# Mutations in a minibinder against a Nocardiopsis IS5 family transposase

The target is an IS5 family transposase from Nocardiopsis, possibly a single domain of it.

Target sequence: MRETTVLLAEQAPTLEQGLCRARRKGWEYVIVDVTLISCDRVAADCPFYSGKHKKHGMNVQVVAAPDGEPLWTSWSLLGSVHDTRAARVWKIAERIKAPGLLGLGDKGYVGLSEVVFCPFKGRGKPQWKKDVNSEHAQLRSPRERAFAQIKNWDVLRRLRCCPHRVGEITRAVLVLQLREAG

Starting binder sequence: MPRKFRFKRRHALFIIRLVIRARRAYANGGSAVEEARRLFRRLMRKYGFSEEEAEEMEAPFEELLREIEAQ

Folding the sequences together gives this model.
Amino acid sequence: MRETTVLLAEQAPTLEQGLCRARRKGWEYVIVDVTLISCDRVAADCPFYSGKHKKHGMNVQVVAAPDGEPLWTSWSLLGSVHDTRAARVWKIAERIKAPGLLGLGDKGYVGLSEVVFCPFKGRGKPQWKKDVNSEHAQLRSPRERAFAQIKNWDVLRRLRCCPHRVGEITRAVLVLQLREAG
Amino acid sequence: MPRKFRFKRRHALFIIRLVIRARRAYANGGSAVEEARRLFRRLMRKYGFSEEEAEEMEAPFEELLREIEAQ
């Protein structure tokens, strides 16, 4: 089981491969978001696991196509890592910029990059900003399908391993998901 | 009676692209306002916007440019 998961995770597409696929399909943007993979019942060999009244989870960045297909998942980081900081660790914005794509991110990505558009902030926004925010949300809605497809796999719903394996397992799931869709 | 402008998905996508291009020009040491103005009419025509649509987009566009430069 463990050796098979590592081998599958190694076959997961790189971000460049996922972005190349998006470009070949003629897409002009990708959706950048995060999903939290719960690990509240992490294996006992994780001594830094805290019972500090908050659920623990791992931050996994997801890049999805406009139609909702997951293109790439990152390795995991602690769930407390802010979305923008996590995206910088993986250099997501730079890698999206290189093939000339645009990124659509939620408000947690504000300030990440000039190529990642986030909703306009502020109270009393003019109607045109509200309209842009509404369309931005609709353009990002297919990401819910990408999250659902990845999280429907039983291995992620019943995960009991150490948090450091979450990224490996998620990337293995991506391989299986793309093979089954395809 | 004047035709009421209906904001559509393509208008939002155009604004998003314009924001990104203006920010890129600013990051590269150029004038975000000058770059965006230079591209505005060309991009409106490229995406098939009518002159009426271009006029309706001008006020939001100028407001956006001022905000980008204030950052």

None of these binders has been made or assayed, and all structures and effects on binding are predictions.

## The start of helix 1 and the adjoining loop

In step 1, mutating binder arginine 9 to lysine and alanine 12 to valine renders the binder less potent in the prediction. In helix 1, Arg9 forms a salt bridge with target Glu135 and lies against target Leu139, while Ala12 rests on the same glutamate. The variant cannot be placed reliably. Lysine may pair less well or valine may crowd the helix, but the effects cannot be separated.

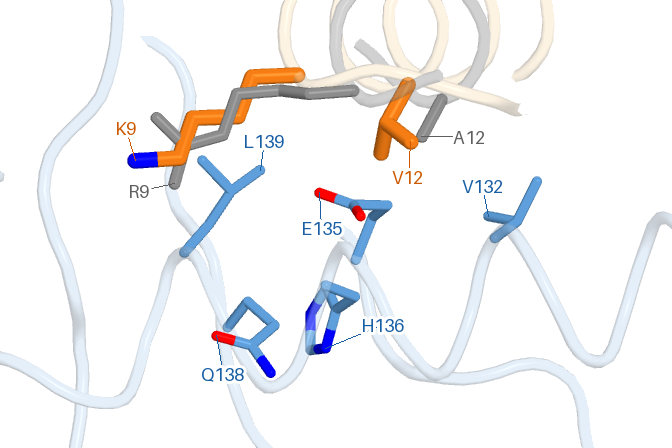
Arginine 9 to lysine and alanine 12 to valine near target Glu135 and Leu139, with old side chains in gray, new ones in orange and target residues in blue. These views use one predicted model apiece and draw its polar contacts as dashes; the discussion ignores those that don't recur across predictions.

Given phenylalanine 7 to tyrosine and arginine 23 to histidine in step 2, the model expects diminished binding. Binder Phe7, in the N-terminal loop, covers target Asp131 and Val132, and binder Arg23 leans on target Glu114. The variant's position is uncertain, so either the added hydroxyl or the shorter, mostly neutral histidine could be responsible.

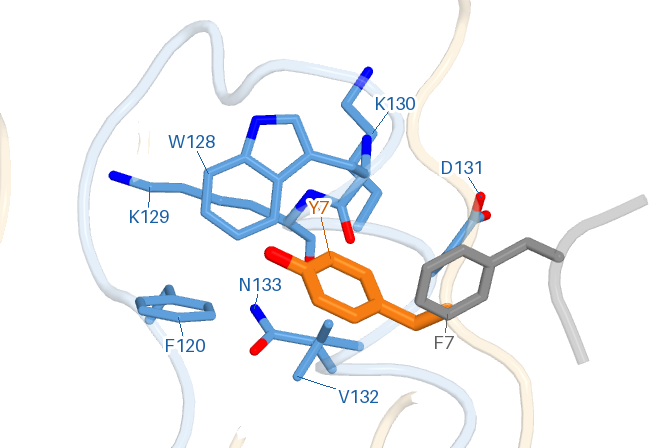
Phenylalanine 7 to tyrosine near target Asp131 and Val132, with the variant overlaid on the earlier design's pose.

What phenylalanine 7 to leucine and leucine 64 to glutamate do in step 3 is leave predicted binding about as it was. Position 7 stays hydrophobic, while a charge replaces the helix 3 leucine that touches target Phe120. No dependable binding arrangement emerges, so this is weak evidence of tolerance, and neither mutation is kept.

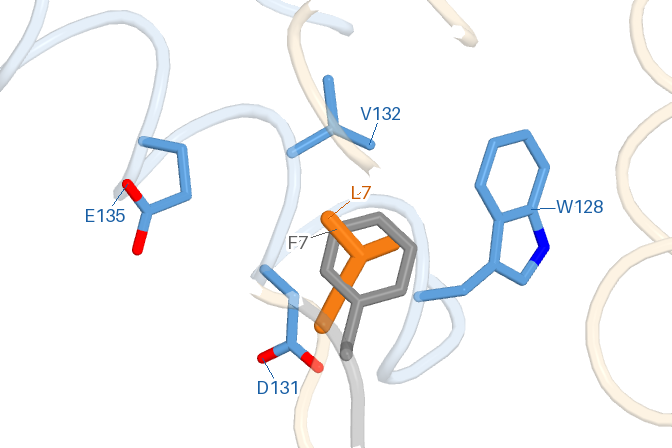
Phenylalanine 7 to leucine beside target Trp128, Asp131, Val132 and Glu135.

In step 4, alanine 12 to glutamate alone makes the binder less potent in the model. The new contacts are unresolved, but a larger, acidic side chain now occupies a position that faced target Glu135. Crowding would fit both this result and the valine variant, and charge repulsion may add to it here. The starting sequence remains the working design.

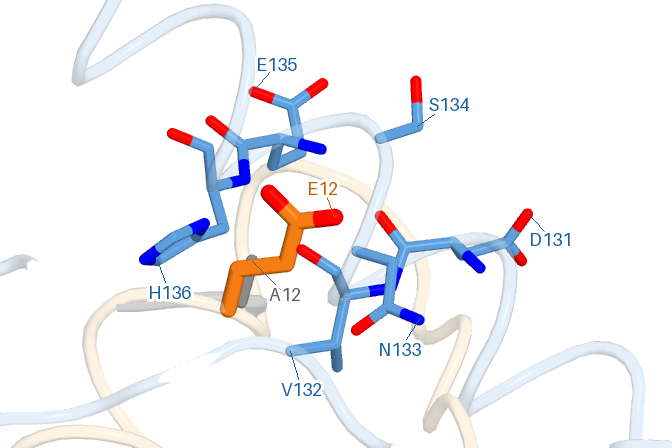
Alanine 12 to glutamate near target Val132 and Glu135, with the variant superposed on the earlier design's pose.

## The periphery of the interface

With lysine 8 to glycine and alanine 59 to glutamate in step 5, the expected binding is improved. Binder loop residue 8 only grazes target Glu135 before and after, and residue 59 in helix 3 has no persistent target contact in either form. The contacts do not explain the gain, although glycine may let the loop turn more easily. Both mutations enter the working design.

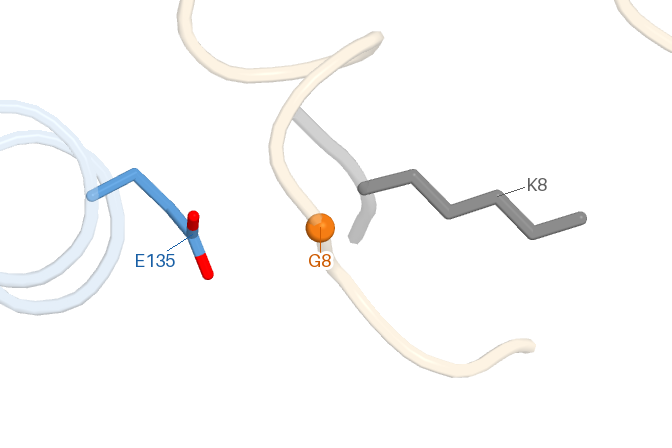
Lysine 8 to glycine beside target Glu135.

The effect of methionine 1 to asparagine in step 6 is to boost predicted binding. Neither side chain at the binder's N terminus engages the target consistently, so the contacts offer no reason. Asn1 joins Gly8 and Glu59 in the working design.

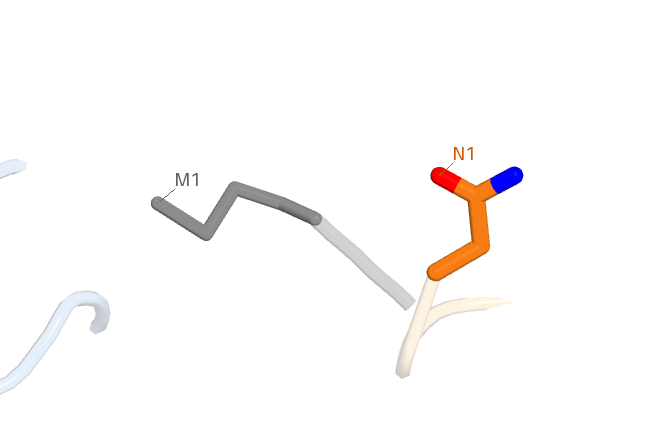
Methionine 1 to asparagine, with the old binder overlaid on the new pose and no target residue near enough to draw.

## The body of helix 1 and its neighbors

In step 7, isoleucine 20 to alanine and lysine 46 to arginine render the modelled binder less potent. Binder Ile20 nestles against target Leu102, Glu114 and Val115, whereas alanine only brushes Leu102 and Glu114. Binder Val19 also loses target Phe120. In helix 2, Arg46 turns a glancing contact with target Glu28 into a salt bridge. The lost hydrophobic packing plausibly outweighs that addition, though neither mutation is tested alone.

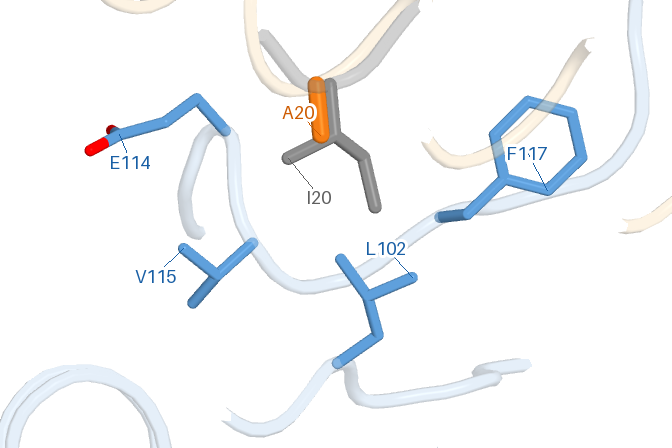
Isoleucine 20 to alanine among target Leu102, Glu114, Val115 and Phe117.

Given leucine 18 to alanine in step 8, the model expects greatly diminished binding. This helix 1 position has no steady contact with the target as either residue, yet nearby binder Ile16 comes away from target Val132. Leu18 may support the binder's own fold and so hold the contacting residues in place.

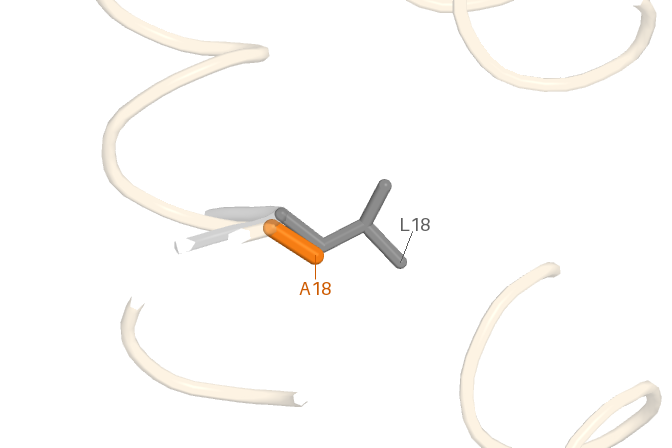
Leucine 18 to alanine, with no target residue close enough to be shown.

What phenylalanine 7 to valine and lysine 46 to arginine do in step 9 is sharply reduce predicted binding. In the working design, binder Phe7 spans target Asp131, Val132 and Glu135. Valine meets target Trp128 and Asp131 and makes a backbone hydrogen bond to the latter, but gives up Val132 and Glu135. Binder Arg46 finds no stable partner this time, so its earlier salt bridge is not dependable.

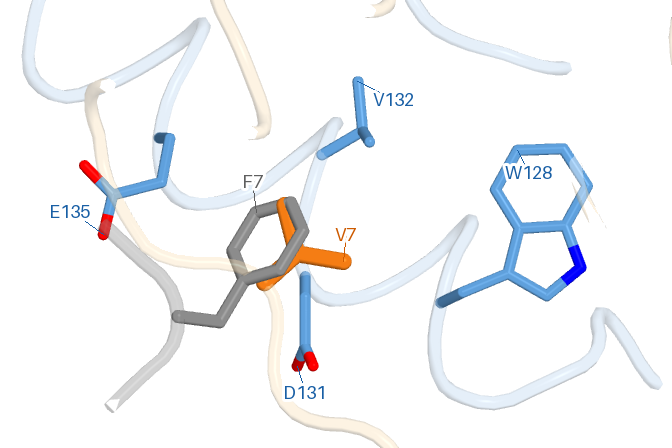
Phenylalanine 7 to valine near target Trp128, Asp131, Val132 and Glu135.

In step 10, arginine 24 to lysine renders the binder much less potent in the prediction. Arg24, in helix 1, lies against target Glu114 and close to the like charge of target Lys97. Lysine makes only faint contact with target Glu114 and Val115, and binder Ile16 loses target Val132. The mutation keeps the positive charge but gives up the packing, which may unsettle the helix.

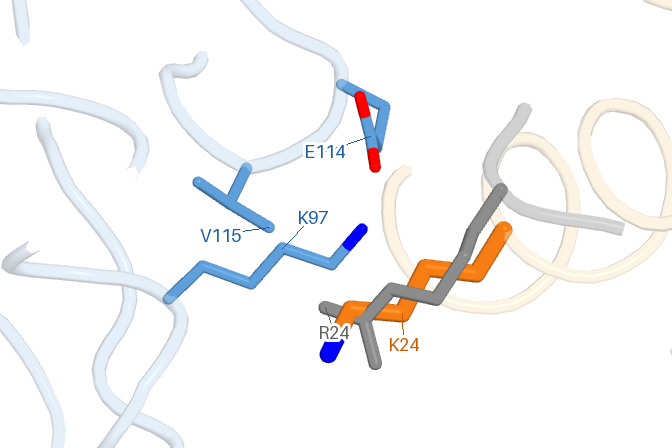
Arginine 24 to lysine near target Lys97, Glu114 and Val115.

## The surfaces around target Leu102 and Trp128

Given isoleucine 20 to phenylalanine and glutamate 63 to phenylalanine in step 11, the expected binding is greatly diminished. Binder Ile20 occupies the patch at target Leu102 and Val115, while Glu63 in helix 3 both lies against target Trp128 and hydrogen bonds to it. The model finds no convincing placement for the variant. A ring may be too bulky at position 20, and phenylalanine cannot supply the hydrogen bond at 63.

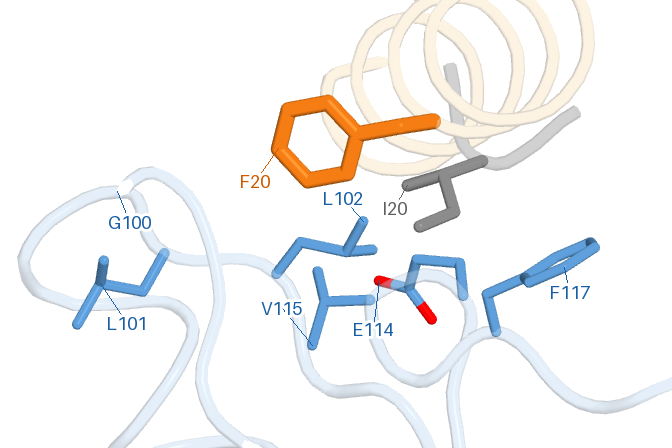
Isoleucine 20 to phenylalanine beside target Leu102, Glu114, Val115 and Phe117.

In step 12, phenylalanine 7 to tryptophan and glutamate 63 to methionine substantially reduce predicted binding. Binder Trp7 keeps target Asp131 and Val132 but exchanges Glu135 for Trp128. Binder Met63 touches target Pro126 and Trp128 without the hydrogen bond. Meanwhile, binder Ile15 and Ile16 lose target Trp128 and Val132, respectively, suggesting that the new contacts come at the expense of helix 1.

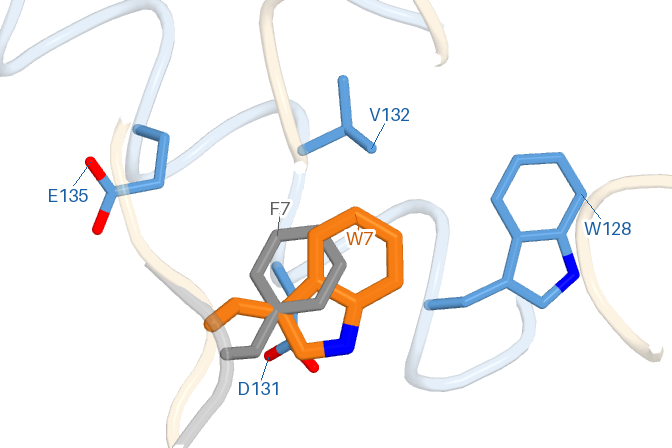
Phenylalanine 7 to tryptophan near target Trp128, Asp131, Val132 and Glu135.

In step 13, phenylalanine 7 to valine on its own renders the modelled binder far less potent. Valine again sits by target Trp128 and Asp131 with a backbone hydrogen bond, leaving Val132 and Glu135. Binder Ile16 also loses target Val132, and binder Val19 loses target Phe120. This mutation is therefore sufficient for a loss like that in step 9. Since leucine appeared tolerable in step 3, insufficient reach is a likelier cause than the missing ring itself.

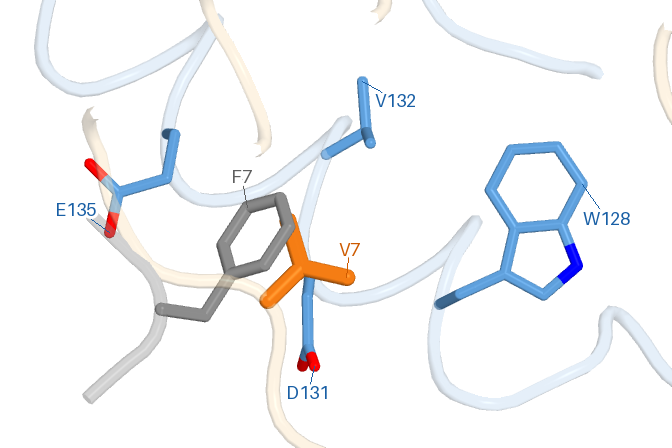
Phenylalanine 7 to valine as a single mutation, beside target Trp128, Asp131, Val132 and Glu135.

## The flanks of the binding face

With arginine 3 to tryptophan and glutamate 59 to aspartate in step 14, the model expects diminished binding. Binder loop residue Arg3 forms a salt bridge with target Asp131. Tryptophan replaces it with a hydrogen bond and leans on target Trp128, while binder Pro2 gains target Gln127. Binder Asp59 loses the light touch that Glu59 has on target Trp128 in the working design. The added packing may not repay the lost charge pair, though the shorter acid could also contribute.

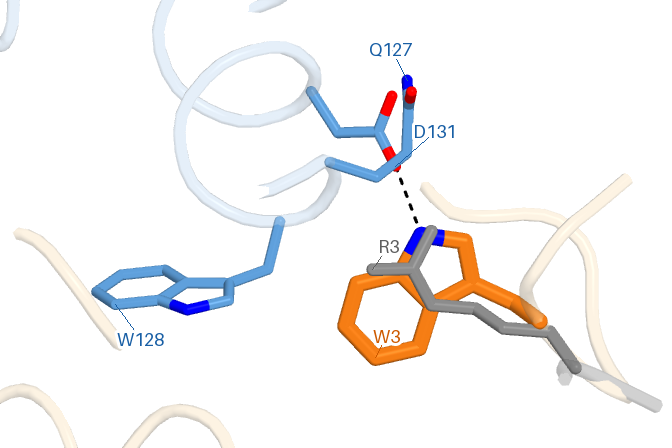
Arginine 3 to tryptophan near target Gln127, Trp128 and Asp131.

What arginine 24 to tyrosine and glutamate 63 to leucine do in step 15 is greatly reduce predicted binding. Binder Tyr24 removes the like charge near target Lys97 and rests on that lysine and Val115, but leaves Glu114. Binder Leu63 stays against target Trp128 without hydrogen bonding. Binder Ile16 and Val19 lose target Val132 and Phe120, respectively. Removing the charge conflict does not ensure a gain, and either mutation could be behind the loss.

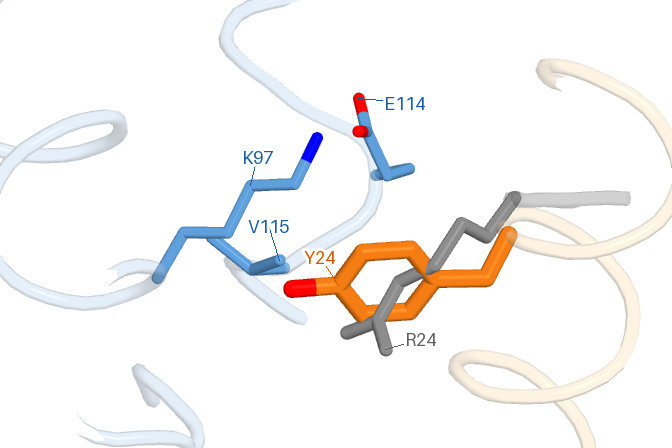
Arginine 24 to tyrosine beside target Lys97, Glu114 and Val115.

In step 16, arginine 3 to histidine and leucine 13 to phenylalanine render the binder far less potent in the model. Binder His3 loses the salt bridge to target Asp131 and finds no lasting substitute. In helix 1, Leu13 lies between target Tyr29 and Leu139, whereas phenylalanine shifts to Glu28 and Tyr29. Binder Arg9 gains a salt bridge with target Glu135, and binder Ala12 gains target Val132. However, binder Phe7, Ile15 and Ile16 lose target Glu135, Trp128 and Val132, respectively, which suggests that the helix is seated less well.

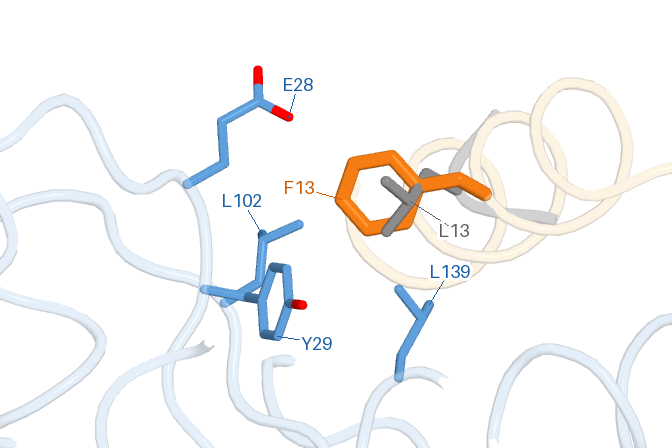
Leucine 13 to phenylalanine among target Glu28, Tyr29, Leu102 and Leu139.

Given arginine 24 to glutamine and proline 60 to isoleucine in step 17, the model expects improved binding. Binder Gln24 removes the like charge near target Lys97 and, unlike lysine or tyrosine, stays packed against target Glu114. It also adds target Val115, although binder Ile20 lets go of Glu114. Binder Ile60 keeps the proline's contact with target Trp128 and may make helix 3 more regular. Either mutation could supply the gain, and both are carried forward.

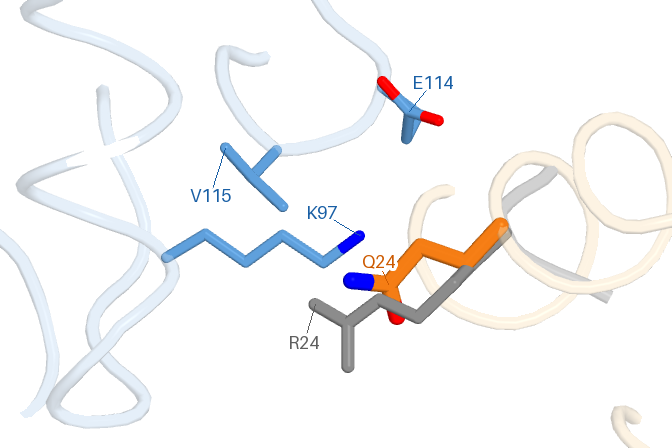
Arginine 24 to glutamine near target Lys97, Glu114 and Val115.

## The complete interface

The best design overall is that of step 17, which carries Asn1, Gly8, Gln24, Glu59 and Ile60. It is predicted to bind far better than the starting design, and its interface is modelled with confidence.

Final binder sequence: NPRKFRFGRRHALFIIRLVIRARQAYANGGSAVEEARRLFRRLMRKYGFSEEEAEEMEEIFEELLREIEAQ

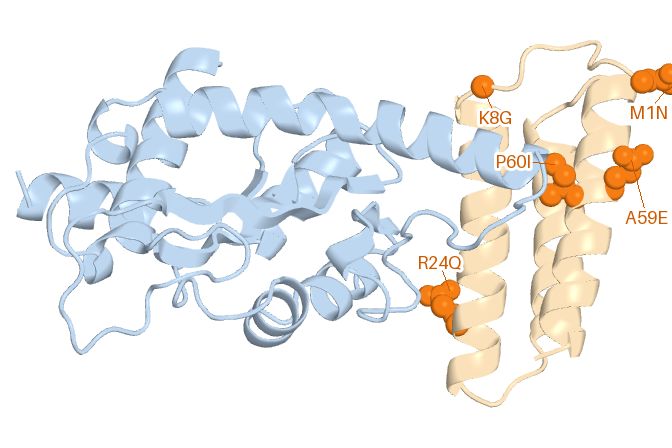
The whole final complex, with the target in pale blue, the binder in pale orange and side chains that differ from the start as orange spheres.

The predictions favor a closely fitted aliphatic face on binder helix 1. Leu13 meets target Tyr29 and Leu139, Ile15 meets target Trp128 and Val132, Ile16 meets target Phe117 and Val132, Val19 meets target Phe117 and Phe120, and Ile20 meets target Leu102 and Val115. Ile15, Ile16 and Val19 are never mutated, but loss of the Ile16 contact with target Val132 accompanies most of the large predicted declines. Binder position 7 appears to need a hydrophobic side chain with the reach of phenylalanine, position 12 a small one, and position 18 its leucine, despite making no steady target contact.

Around this face, the favored design has complementary charges: binder Arg3 with target Asp131, binder Arg17 and Lys46 with target Glu28, and binder Glu67 with target Lys129. Binder Glu63 hydrogen bonds to target Trp128, with Ile60 alongside, and neutral Gln24 suits the site near target Lys97 and Glu114.

The predictions argue most directly against valine at binder position 7, glutamate at 12, alanine at 18 and lysine at 24. On the less certain evidence of paired mutations, they also disfavor shrinking or enlarging Ile20, enlarging Phe7 or Leu13, removing the charge of Arg3, and replacing Glu63 with a hydrophobic residue.